The binder covers a largely helical surface of bacterial inosine-5'-monophosphate dehydrogenase, where a patch of leucines, valines and methionines is bordered by charged residues. It lays two helices across this patch. All structures and binding effects described here are computed, and none has been measured.

Target: MYVGLKMLKDFHPVTPATPLSEARKILEKEEYWMLLVTEGERLAGYVRHEDLAAALPSLVSTLERHEANYLISKLTVGMVMRRDITTVPPEMEIEQAAQIMHDKNLAGLGVVDEKGRLVGYINRTVMLEVLVEEMGLALGGSRLVFEVEDRAGVILDAAGVIAAHGASILSTSTFFHNGRRMVILRVNALDDAPIRADLEAKGYRLESAADFRREWAEGA

Starting binder: HGSEEDEEEIEELEEKAEKLAKKAIKAFAKAIRTGTPDAFKKFKKAFKKYEKQYRKLKEAEKNN

Each trial mutates the template, meaning the best binder so far, and is compared with it.

## Trial 1: F40K

Does F40K, in binder helix 2, improve, impair or maintain binding?

Prediction: It likely improves binding. Lysine touches target L59 just as phenylalanine did, while binder F28 loses target L56 and binder F43 loses target L63. These contacts do not explain the gain, though a flexible, polar side chain may suit this spot. F40K joins the template.

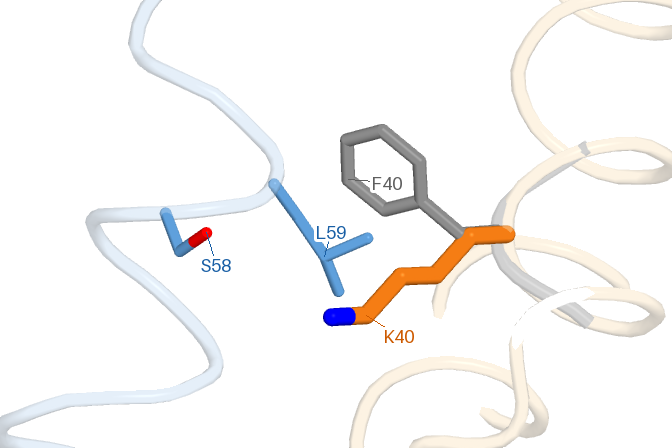
F40K beside target S58 and L59, with the old side chain gray, the new one orange and target residues blue. These views use one predicted model apiece and draw its polar contacts as dashes; the text counts only contacts that most of the models share.

## Trial 2: F47Y

Up, down or flat: where does F47Y in helix 2 take binding?

Prediction: Flat. Tyrosine keeps the ring's contacts with target L63, E67 and L71 and adds a hydrogen bond to E67. That bond may only repay the cost of drawing polar groups out of water. The template keeps F47.

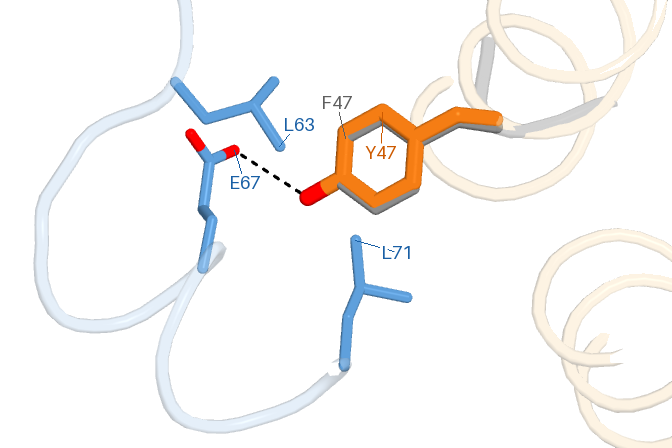
F47Y with target L63, E67 and L71.

## Trial 3: A29L

Does A29L, in helix 1, make the association less stable?

Prediction: Yes, much less stable. Alanine sits against target M79, and with leucine the binder cannot be placed reliably. There is probably too little room for a larger side chain, so A29 stays.

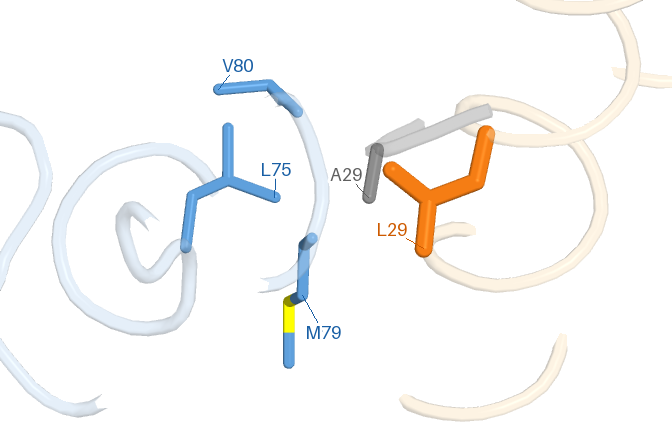
A29L with target L75, M79 and V80.

## Trial 4: T34D

What does T34D, in helix 1, mean for target engagement?

Prediction: Probably no change. Threonine only grazes target R82, and aspartate makes no lasting contact despite its complementary charge. Elsewhere, binder F28 regains target L56 and binder K44 hydrogen-bonds to target T62, without evident benefit. T34 stays.

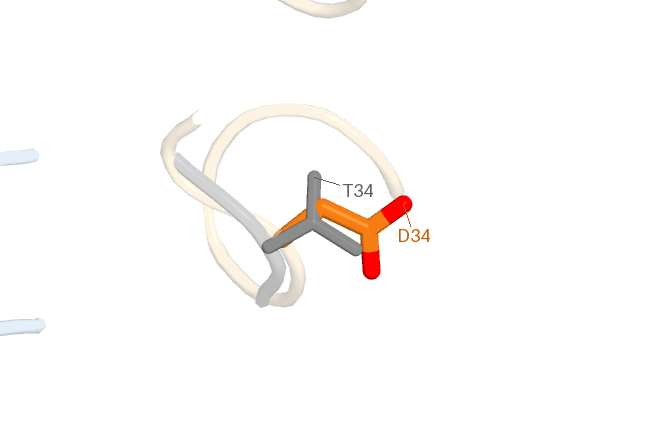
T34D, with no target residue near enough to draw.

## Trial 5: Y50I

Is the binder improved by Y50I in helix 2?

Prediction: It appears not; binding worsens sharply. Tyrosine rests against target Y70, whereas the shorter isoleucine has no consistent partner. Binder F28 picks up target L56, but this apparently cannot replace the ring's reach and broad face. Y50 stays.

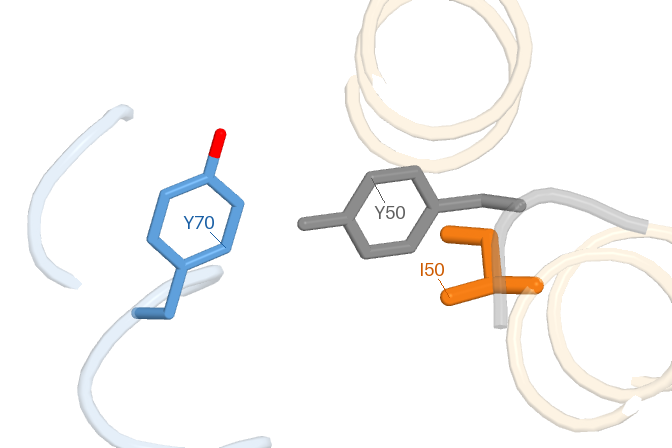
Y50I with target Y70.

## Trial 6: A29Y

Will A29Y in helix 1 improve, impair or maintain binding?

Prediction: It likely impairs binding severely. Replacing the alanine against target M79 again leaves no dependable binding arrangement. Both leucine and tyrosine fare badly, suggesting a tight space that favors a small residue. A29 stays.

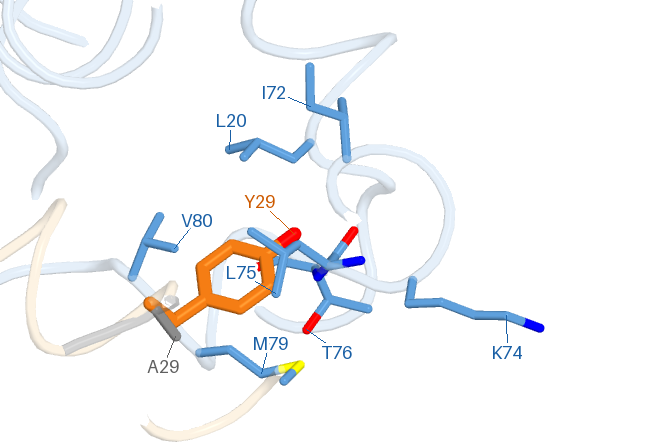
A29Y laid onto the template's pose, near target L75, M79 and V80.

## Trial 7: F28Y

Does binding go up, down or stay flat with F28Y in helix 1?

Prediction: Far down. Phenylalanine nestles among target L59, V60, L71, I72 and L75, while the tyrosine variant has no clear docking position. Its hydroxyl would probably be crowded and lack a hydrogen-bond partner in this oily pocket. F28 stays.

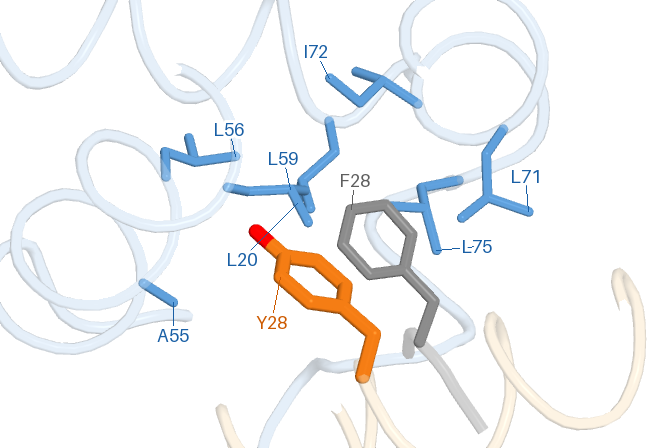
F28Y amid target L56, L59, L71, I72 and L75.

## Trial 8: K44Y

Is the association less stable with K44Y in helix 2?

Prediction: No, it becomes more stable. Lysine has no persistent target contact, but tyrosine leans on target L59 and hydrogen-bonds to its backbone. Here both the ring and the hydroxyl find a partner, which plausibly explains the gain. The template now carries F40K/K44Y.

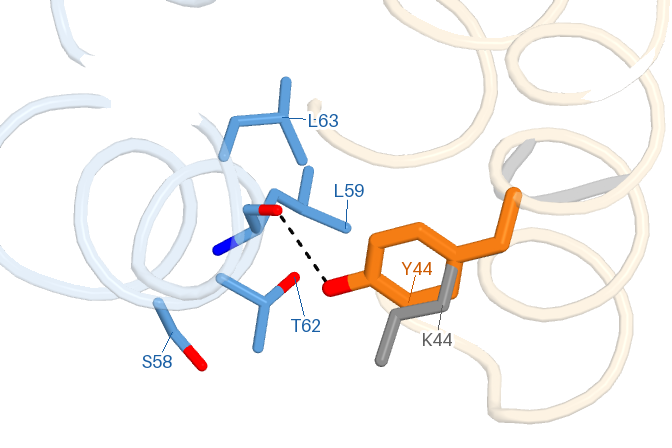
K44Y with target S58, L59, T62 and L63.

## Trial 9: A21W

How does A21W, in helix 1, affect target engagement?

Prediction: Probably much weaker engagement. Alanine just brushes target Y70, while tryptophan presses against target L71 and K74. Neighboring contacts rearrange: binder I25 trades target K74 for L75, and binder F43 gains target L59, but binder F28 and I32 lose target I72 and L56, respectively. The bulky ring may push the helix out of its seat. A21 stays.

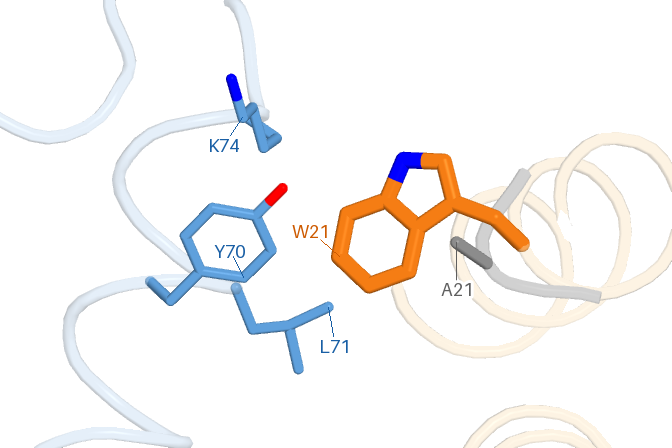
A21W with target Y70, L71 and K74.

## Trial 10: F28I

Does F28I, in helix 1, make a better binder?

Prediction: It appears not; binding worsens. Isoleucine retains target L59 and L75 but gives up L56, V60, L71 and I72, although binder I25 gains target M79. Being hydrophobic seems insufficient here without the size and shape to fill the pocket. F28 stays.

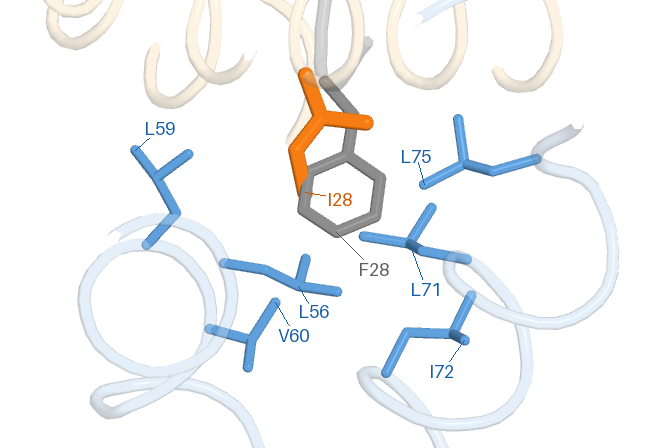
F28I with target L56, L59, V60, L71, I72 and L75.

## Trial 11: R33F

Is binding improved, impaired or maintained by R33F in helix 1?

Prediction: Likely impaired, by a wide margin. Arginine lies along target V80 and M81. Phenylalanine touches M81 and R82 instead, and the binder's backbone hydrogen bond to R82 survives. Losing V80, along with arginine's flexible reach and polar tip, may account for the drop. R33 stays.

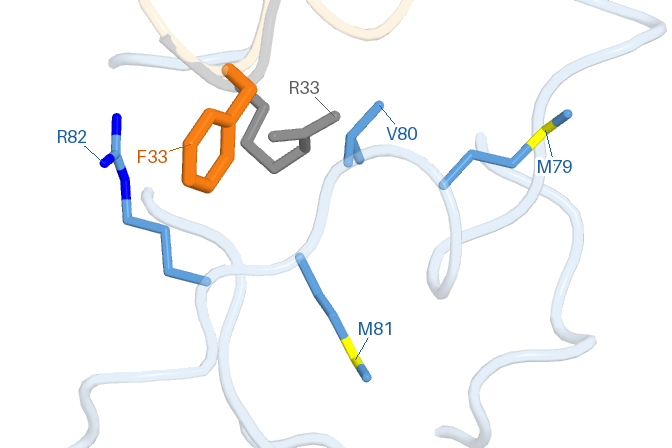
R33F with target M79, V80, M81 and R82.

## Trial 12: I32W

Up, down or flat: what does I32W in helix 1 do to binding?

Prediction: Down. Isoleucine contacts target L56 and V80. Tryptophan keeps V80, reaches L20, L52, A53, A54, I72 and L75, and hydrogen-bonds to the D51 backbone. Helix 2 gains contacts too, but binder R33 loses target M81 and its backbone bond to target R82. Fitting the large ring may cost more than the added contacts return. I32 stays.

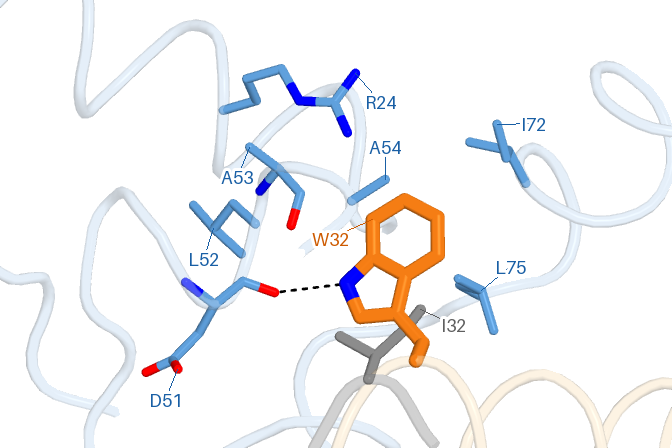
I32W near target D51, L52, A53, A54, I72 and L75.

## Trial 13: K40E

Does K40E, in helix 2, destabilize the association?

Prediction: No, stability is about the same. Glutamate touches target L59 as lysine does. Since reversing the charge matters little, the earlier gain over phenylalanine probably does not depend on a positive charge. The template keeps K40.

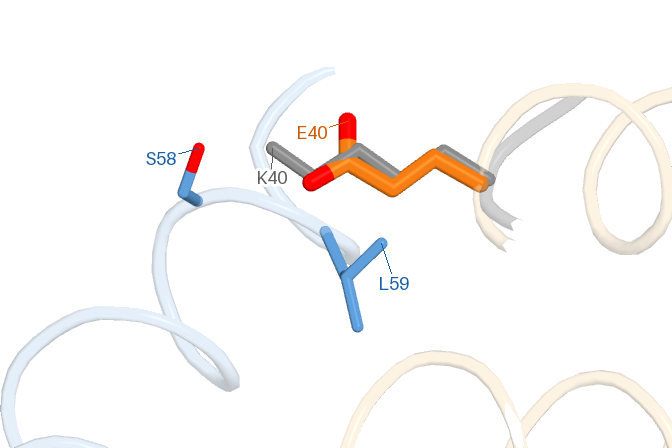
K40E with target S58 and L59.

## Trial 14: A31K

What follows for target engagement from A31K in helix 1?

Prediction: Probably far weaker engagement. Alanine fits against target L59, and lysine leaves the binder's position uncertain. A long, charged side chain is likely hard to accommodate so close to that leucine. A31 stays.

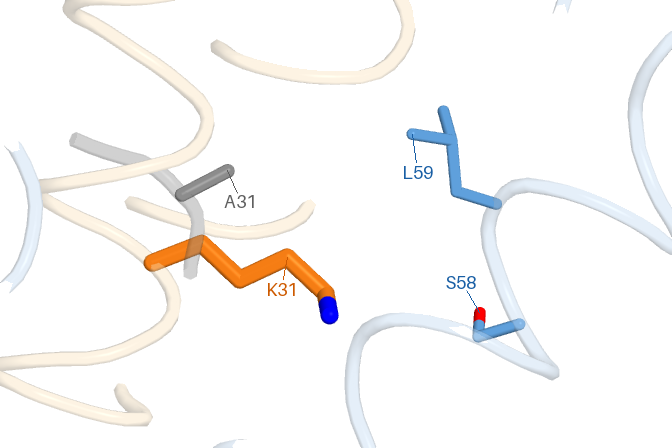
A31K with target S58 and L59.

## Trial 15: F28Y

Is the binder improved by F28Y now that it carries K44Y?

Prediction: It appears not; binding again worsens greatly. Phenylalanine contacts target L56, L59, V60, L71, I72 and L75, while tyrosine yields no trustworthy complex. The added contact from helix 2 does not seem to offset a hydroxyl in this pocket. F28 stays.

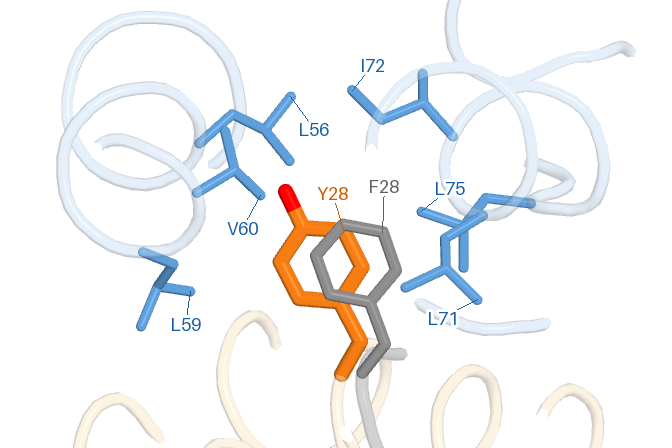
F28Y with target L56, L59, V60, L71, I72 and L75.

## Trial 16: E51S

Does E51S, in helix 2, improve, impair or maintain binding?

Prediction: It likely improves binding. Glutamate puts a negative charge near target E67, whereas neutral serine hydrogen-bonds to it, probably turning repulsion into attraction. Binder A24 and I25 also gain target L71, which binder F43 loses, and I25 reaches target M79. E51S joins the template.

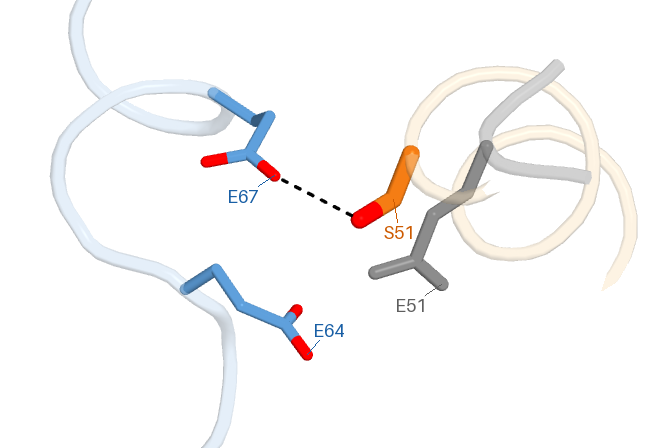
E51S with target E64 and E67.

## Trial 17: R33H

With R33H in helix 1, is binding up, down or flat?

Prediction: Steeply down. Histidine keeps the backbone bond to target R82, touches that residue and hydrogen-bonds to the V80 backbone. However, it loses arginine's bond to the M79 backbone and its packing along V80 and M81, and other helix 1 contacts shift. Like phenylalanine, this ring seems a poor substitute for a long, flexible side chain. R33 stays.

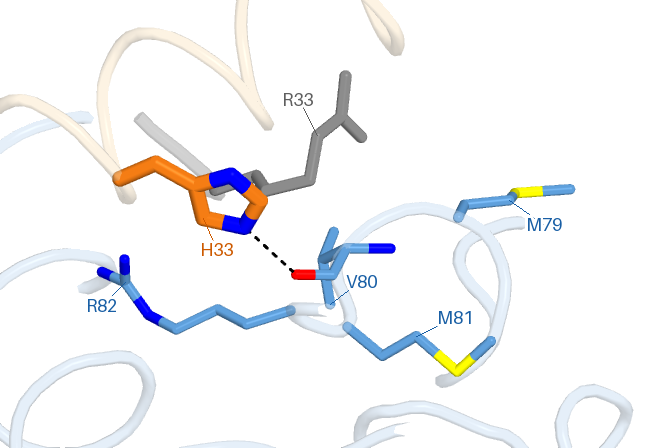
R33H with target M79, V80, M81 and R82.

## What the target favors

The best design carries F40K/K44Y/E51S. It is predicted to bind far better than the starting binder, with a confidently modelled interface.

Final binder: HGSEEDEEEIEELEEKAEKLAKKAIKAFAKAIRTGTPDAKKKFYKAFKKYSKQYRKLKEAEKNN

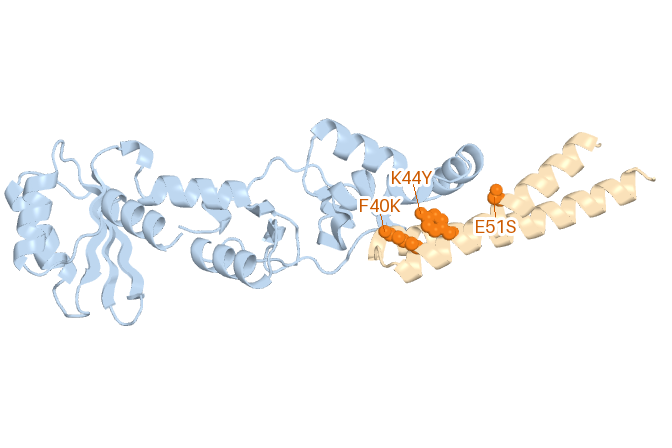
The final complex, with the target pale blue, the binder pale orange and the side chains that differ from the start as orange spheres.

In helix 1, the predictions favor a closely fitted hydrophobic face. Binder F28 fills the pocket formed by target L59, V60, L71, I72 and L75, flanked by binder I25 and I32. Alanines suit binder positions 21, 29 and 31, and arginine at 33 suits the target stretch from M79 to R82.

In helix 2, they favor aromatic rings with some polar support: binder F43 and Y44 against target L59 and L63, binder F47 and Y50 near target E67 and L71, and a small, neutral hydrogen-bonding residue at 51 facing E67. Position 40 accepts lysine or glutamate. Binder Y54 and R55, neither varied here, also contact E67 in the final model.

The predictions argue against enlarging those alanines, adding a hydroxyl or losing the ring at 28, putting tryptophan at 32 or a ring at 33, removing the ring at 50, and placing a negative charge beside target E67. Extra contacts alone do not ensure better predicted binding, especially when they displace ones that already fit.